# Mutations in a minibinder against a TetR family regulator

The target was a TetR family transcriptional regulator from Paenibacillus aquistagni.

Target sequence: MLEFTIQERRCPLIMEKKERIWHAALQQFYDKGFEAASTNQITKAAGVSKGILFHYYTDKKTLYLSIVDDCIEHYYKKLVSQMNNVSDDLFEALQQLSDLKIQLFREEPIRYGIVAKAFLDSPSALRDELQARQQKWKEMSIPLLVEKVDRKHLRADINMKLAIEFVMTALEAILLKLMSNQADRKQPDIPSLQMEVYIDMLKYGVYNLQEEEKA

Starting binder: DEDEDDEDEEEEERIEEALEFLRIVFGGSPKGQILIRIFKALAEEGSPAAVLLLKFLILFFPSF

Folding the sequences together gives this model.
């Protein structure tokens, strides 16, 4: 007869406190942003001392970046888990990843919303750190597309990774330009015909001509 | 042709969901309001190129 073994006690108080800090900080940063967020209010909501907060996270900046990193990692794992359902055509794949992003936001709006806020309106004190994270995120995404995209869609004389990097970089630049041009306008001036030419130049620049039958 | 209509309706629902996301997350910031105006203008245009740009906008901004 096996004796009942009492479960070995790990430091559940430390684990509970770190989780409470994480959740309190996530909510505070989401609601108020980095600059207005208060470590005093975070510790109060988590029921911990400032000494314990700073033991785990060093400072407010490290706490914020740790939460952003955790949320990015969570999104990345979800993205990887869904890649089997993504098209082997680069431009279709990018559209499907957009749809997936919307779905993930509906499932966990605060977790994904804090990442969105961090990158769109980066706190000036964290601009370099967040820019580095955004760049790393893009670099982590490239291999997923390289593994998924069928080489047959692309010109035989170009490197597939470079082609994918070029398309993603160009699309981002086009979108940033659109935002910059609209900053002071009451009504956006977005001529779809010019955008169609940009999209065609990207596609025909990397795709085989024989692949273009329908958009 | 009915398959195209079903895809258009499903696409419209996803566009409306993206607009709601943008309003909730970014409605209080100047950059966010610019993004919402651009997204609405592209959605209203509805051309194939505008729909593609809408999806790429969602994909890149912010890393939603």
């Amino acid at each position: 007869m096996l004796e009942f073994t009492i479960q070995e006690r790990r430091c559940p108080l430390i684990m509970e406190k770190k989780e409470r800090i994480w959740h309190a900080a996530l909510q505070q940063f989401y609601d108020k942003g980095f600059e207005a967020a208060s470590t005093n209010q975070i510790t109060k909501a988590a029921g911990v001392s400032k000494g314990i907060l700073f033991h785990y996270y060093t400072d407010k900046k490290t706490l914020y970046l740790s939460i952003v990193d955790d949320c990015i990692e969570h999104y990345y794992k979800k993205l990887v888990s869904q890649m089997n359902n993504v098209s082997d055509d680069l431009f279709e794949a990018l559209q499907q990843l957009s749809d997936l992003k919307i779905q993930l936001f509906r499932e966990e709006p605060i977790r994904y919303g804090i990442v969105a806020k961090a990158f769109l309106d980066s706190p000036s004190a964290l601009r370099d750190e967040l820019q580095a994270r955004q760049q790393k995120w893009k670099e982590m995404s490239i291999p997923l597309l390289v593994e998924k995209v069928d080489r047959k869609h692309l010109r035989a004389d170009i490197n597939m990774k470079l082609a994918i990097e070029f398309v993603m970089t160009a699309l981002e630049a086009i979108l940033l330009k659109l935002m910059s041009n609209q900053a002071d306008r009451k009504q956006p001036d977005i001529p779809s015909l010019q955008m169609e030419v940009y999209i065609d130049m990207l596609k025909y620049g990397v795709y085989n001509l024989q692949e273009e039958e329908k958009a | 042709d009915e398959d195209e209509d079903d895809e258009d309706e499903e696409e419209e629902e996803r566009i409306e969901e993206a607009l709601e996301f943008l309003r909730i997350v970014f409605g209080g910031s100047p950059k966010g309001q610019i993004l919402i105006r651009i997204f609405k203008a592209l959605a209203e245009e509805g051309s194939p190129a505008a729909v593609l740009l809408l999806k790429f906008l969602i994909l890149f901004f912010p890393s939603f």

All structures were computed, and every statement about binding was inferred from them rather than measured.

## Step 1: E17D/E45R

Binder E17, in helix 1, formed a salt bridge with target R106, while E45, in helix 2, hydrogen-bonded to target S192. Predicted binding was essentially unchanged, so the starting design remained the parent. Both interactions survived, suggesting that these polar sites tolerated a shorter acid and a reversed charge, respectively.

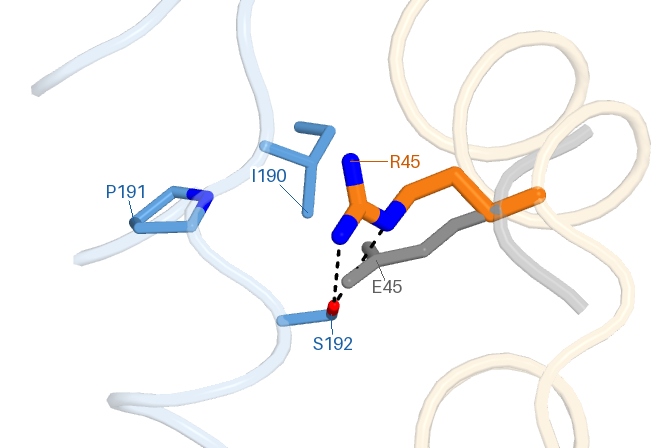
E45R near target I190, P191 and S192, with the old side chain gray, the new one orange and target residues blue. In every panel, a dashed line is a polar contact in that particular model; the text goes by what most predictions agree on, which may be fewer bonds.

## Step 2: I38L/K55P

I38 lay against target L178, M179, Q182 and I190. K55, in helix 3, contacted target Q95 and S98 and formed a salt bridge with D99. The pair was predicted to be harmless but was not adopted. The binder shifted, L38 left target I190, and P55 met target I102. The salt bridge appeared dispensable.

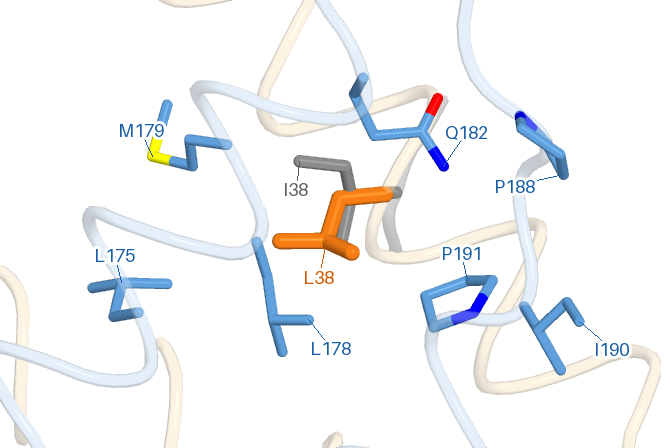
I38L among target L178, M179, Q182 and I190.

## Step 3: V25L/L54R

V25, in helix 1, touched target G113 and K117, whereas L54 had no stable partner. Predicted binding was much stronger, and this design became the parent. L25 reached target F105 and Y112, and R54 made no lasting contact. The longer hydrophobic side chain plausibly fitted this aromatic patch better, although neither mutation was tested alone.

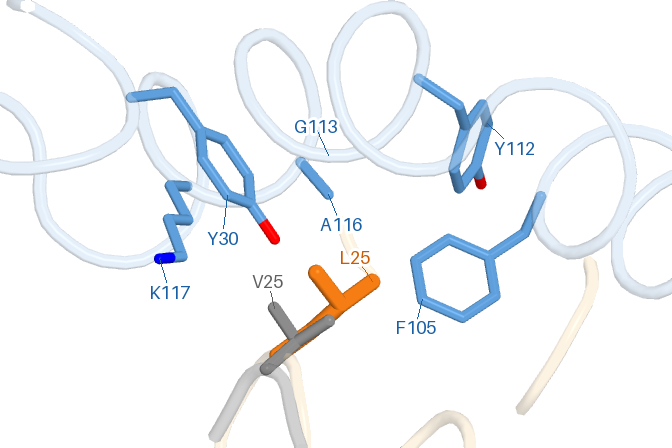
V25L beside target F105, Y112, G113 and K117.

## Step 4: A49L/F61Y

Both sites were in helix 3. A49 sat against target M195, E196 and I199, and F61 touched target L120 and hydrogen-bonded through its backbone to K101. The predicted effect was negative, and the parent was kept. Y61 added target L175 and M179, but L49 moved to I199 and D200, losing a backbone hydrogen bond to E196. Leucine may have been too bulky there.

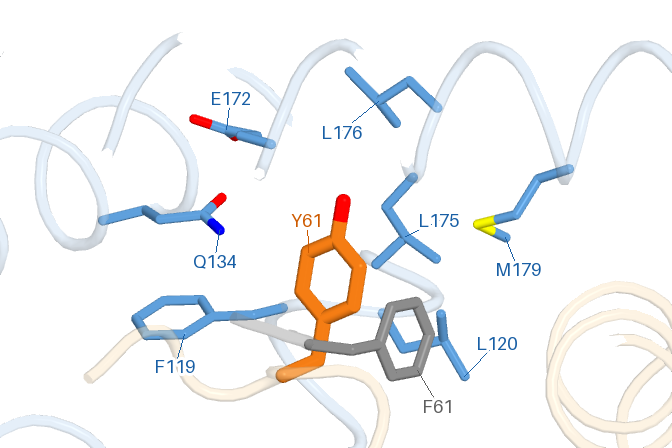
F61Y near target L120, L175 and M179.

## Step 5: S47D/F60Y/S63G

Loop residue S47 hydrogen-bonded to target E196, F60 rested on target E172, and S63 grazed target Q134 and K138. This combination was predicted to be helpful and replaced the parent. Y60 hydrogen-bonded to target E172 and reached K138, while G63 made only faint contact. The added hydroxyl may have outweighed repulsion between D47 and target E196.

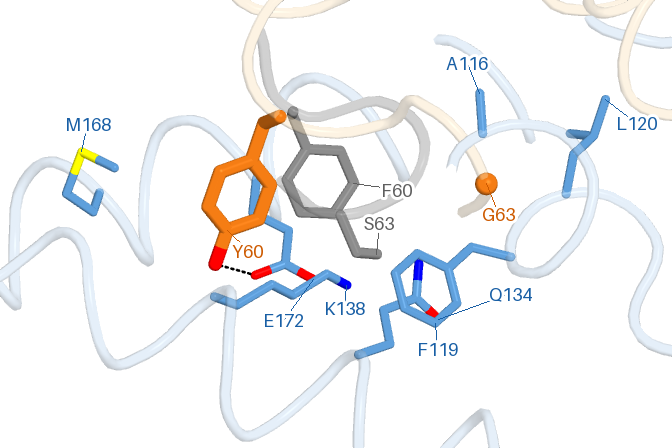
F60Y and S63G near target Q134, K138 and E172.

## Step 6: L42K/L52V

L42, in helix 2, only brushed target I190, while L52, in helix 3, nestled against target F91, Q95 and I199. Predicted binding was far weaker, and the design was discarded. The binder moved, with K42 meeting target L193 and V52 only skimming M195. Valine was possibly too short for the largely hydrophobic site, though the new charge could also have contributed.

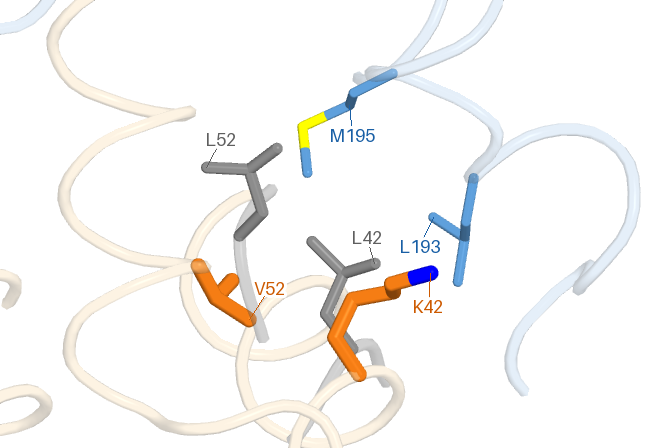
L42K and L52V near target L193 and M195, with the old binder overlaid on the new pose.

## Step 7: E17M/K55S

E17 and K55 formed salt bridges with target R106 and D99, respectively. The predicted effect was neutral, leaving the parent in place. Both bridges disappeared, but M17 still touched target R106, and S55 kept the backbone hydrogen bond to target S98. These charge pairs seemed to contribute little.

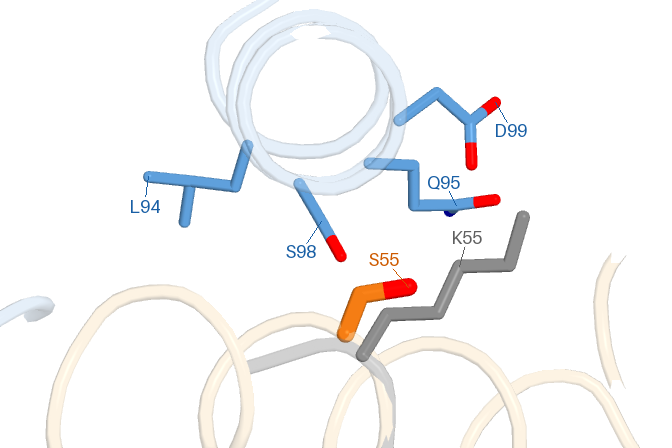
K55S beside target Q95, S98 and D99.

## Step 8: F21M/L42W

F21, in helix 1, leaned on target F105 and Y112, and L42 lay at the edge of target I190. The mutations were predicted to be very harmful and were dropped. No reliable binding arrangement emerged, so contacts could not distinguish the loss of an aromatic ring from crowding by tryptophan.

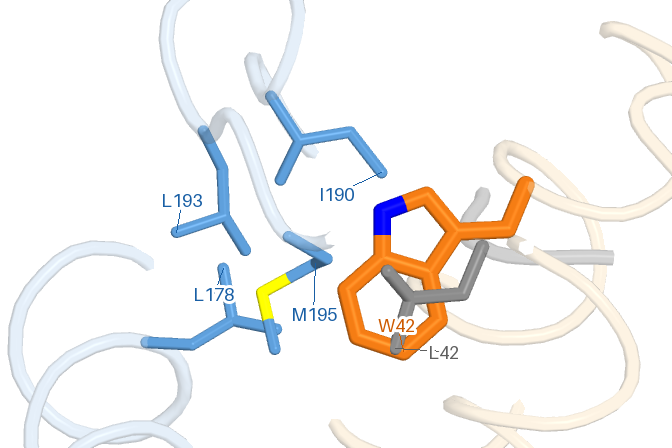
L42W with target L178, I190, L193 and M195.

## Step 9: E17Q/P62S

E17 was paired with target R106, and P62, at the end of helix 3, touched target A116. Predicted binding was stronger, making this the new parent. Q17 stayed against target R106 without the salt bridge, and S62 met target K101, which lost its hydrogen bonds to the backbone of binder I58 and L59. Removing proline may have relaxed the helix end, but the contacts did not explain the gain.

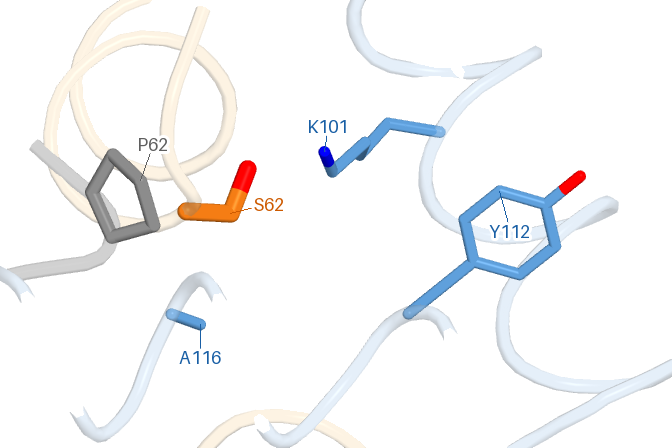
P62S near target K101, Y112 and A116.

## Step 10: E12R/L53F/K55M

E12 had no lasting target contact, L53 touched target I174 and M195, and K55 engaged target Q95, S98 and D99. The predicted effect was strongly negative, so the parent stood. The binder shifted: M55 moved to target F91, L94 and L171, F53 merely grazed target L175, and R12 stayed free. The new hydrophobic side chains may have disturbed the seating of helix 3.

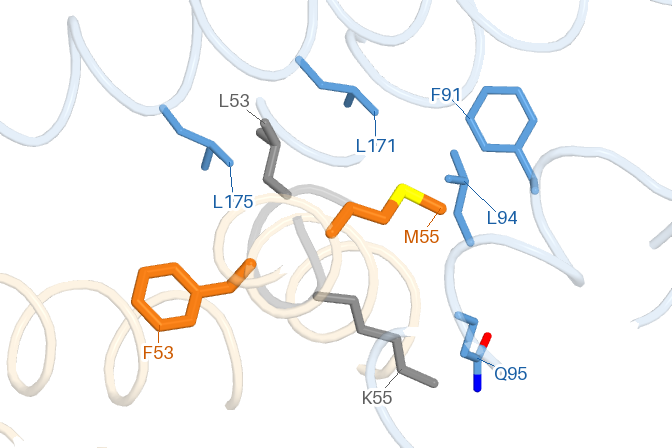
K55M and L53F near target F91, L94, L171 and L175, with the old binder overlaid on the new pose.

## Step 11: L52F/F61L

L52 contacted target F91, Q95 and I199, and F61 now covered target L120, L175 and M179. Predicted binding weakened, and neither mutation was retained. F52 added target L94 and L171, whereas L61 only skimmed target A116 and L120. Crowding at 52 or lost coverage at 61 could have been responsible.

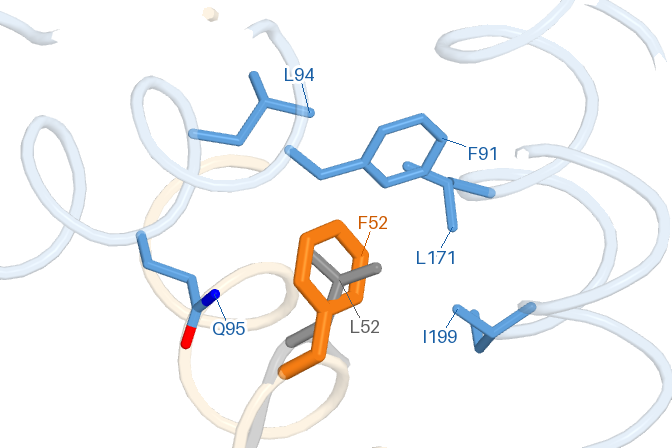
L52F among target F91, L94, Q95, L171 and I199.

## Step 12: R14L/L52F/F61L

The same pair was joined by a mutation at R14, a helix 1 residue that barely reached target D99. The set was predicted to be harmful relative to the parent, which was kept. L14 settled against target D99, F52 repeated its contacts, and L61 touched only L120. Leucine beside an acid apparently offered no rescue.

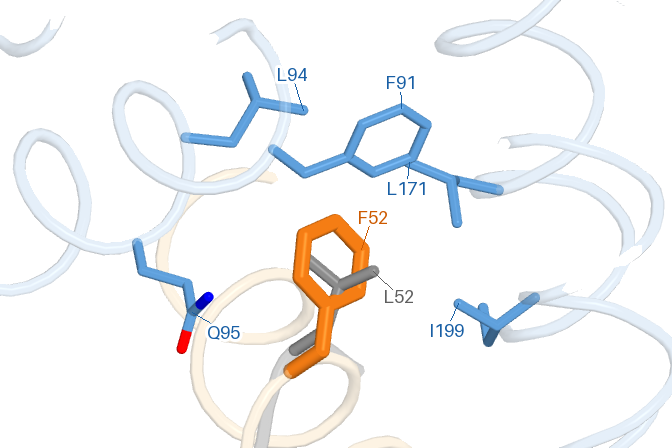
L52F in the triple mutant, with target F91, L94, L171 and I199.

## Step 13: F56M/I58T

In helix 3, F56 spanned target M168, L171, E172 and L175, and I58 rested on target I102. Predicted binding was much weaker, and the parent was retained. M56 touched only target L94 and L171, while T58 traded its hydrophobic contact for a hydrogen bond to target S98. Reduced nonpolar packing was the likely cause.

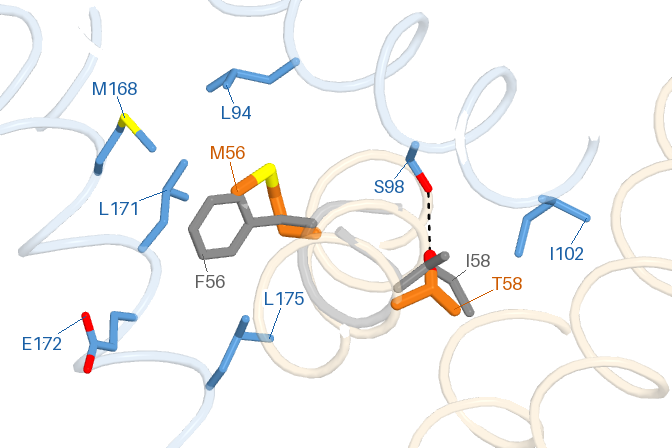
F56M and I58T near target L94, S98, I102 and L171.

## Step 14: F56M/F61L

These phenylalanines together covered a target surface including L120, M168, L171, L175 and M179. Their replacement had a negative predicted effect and was not carried forward. M56 again met target L94 and L171, L61 kept only L120, and binder Y60 lost its hydrogen bond to target E172. The aliphatic side chains probably filled this surface less well.

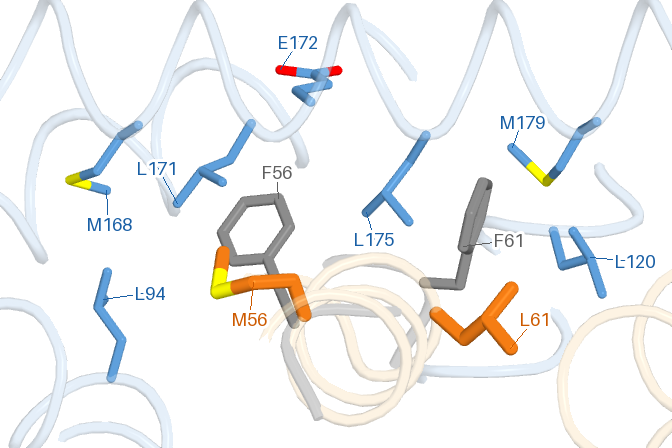
F56M and F61L near target L94, L120, L171 and L175.

## Step 15: L52F/K55M

L52 and K55 both touched target Q95, with L52 also against F91 and I199 and K55 against S98 and D99. The pair was predicted to be very harmful and was set aside. F52 lost target Q95, and M55 gained L94 but lost its polar bonds. Since proline and serine had been tolerated at 55, altered packing was a likelier cause than the missing salt bridge.

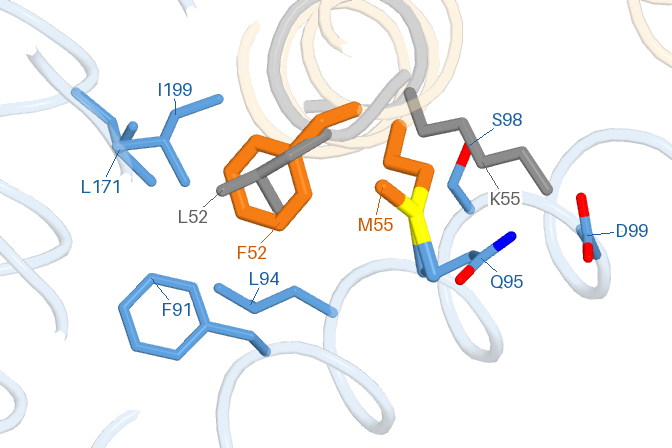
K55M and L52F near target F91, L94, Q95 and S98.

## Step 16: L25T/F61L

L25 contacted target Y30, F105, G113 and K117, and F61 contacted target L120, L175 and M179. Predicted binding was about the same, and the parent stayed. T25 kept only target G113 and K117, and L61 only L120. The contacts did not explain this tolerance, which cautioned against crediting L25 alone in step 3 or blaming F61L alone elsewhere.

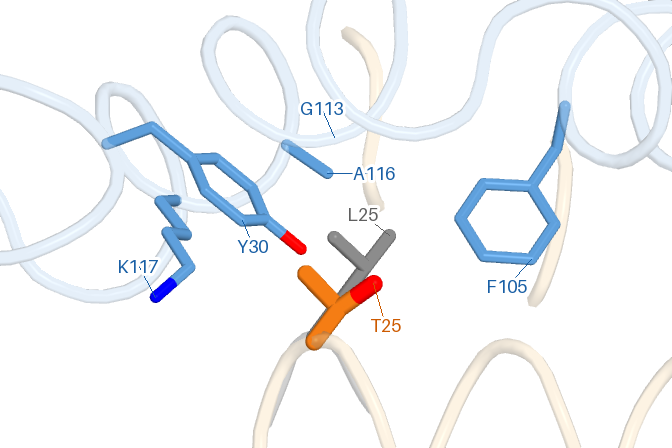
L25T beside target Y30, F105, G113 and K117.

## Step 17: R37I/F56L/S62V

R37, in helix 2, grazed target Q182, F56 lay across target M168, L171, E172 and L175, and S62 touched target K101. The predicted effect was strongly negative, and the design was rejected. I37 met target P188 and V62 reached target F105, but L56 lost target M168 and E172. As with methionine, losing the ring at 56 may have loosened the fit.

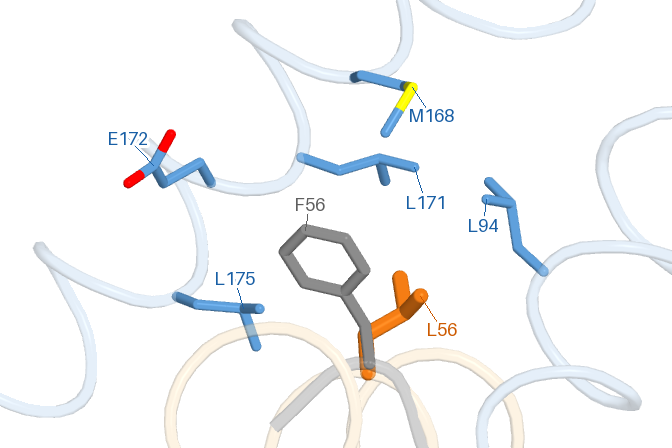
F56L among target L94, M168, L171, E172 and L175.

## Final design and target preferences

The best design came from step 9 and carried E17Q/V25L/S47D/L54R/F60Y/P62S/S63G. Its predicted binding was far stronger than that of the start, with a confidently modelled interface.

Final binder: DEDEDDEDEEEEERIEQALEFLRILFGGSPKGQILIRIFKALAEEGDPAAVLLRKFLILYFSGF

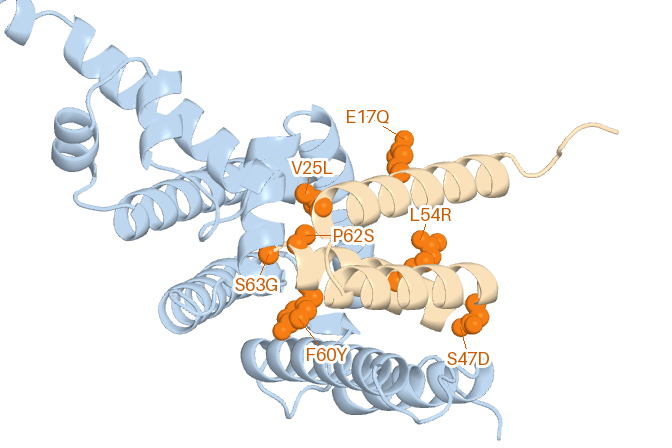
The final complex, with the target pale blue, the binder pale orange and side chains differing from the start as orange spheres.

The predictions favored a hydrophobic interface centered on binder helix 3: leucine at 52 against target F91 and I199, leucine at 53 against I174 and M195, phenylalanine at 56 against M168, L171 and L175, and isoleucine at 58 against I102. Binder F21 and L25 covered target F105, while helix 2 lay along target M179. Tyrosine at 60, hydrogen-bonded to target E172, and serine at 62 accompanied predicted gains. Salt bridges from binder positions 17 and 55 appeared optional, and positions 25 and 61 tolerated smaller residues in one combination.

The predictions argued against replacing F56, resizing L52, enlarging A49, or placing methionine at 55 or lysine or tryptophan at 42. Because mutations came in groups, these preferences remained inferences.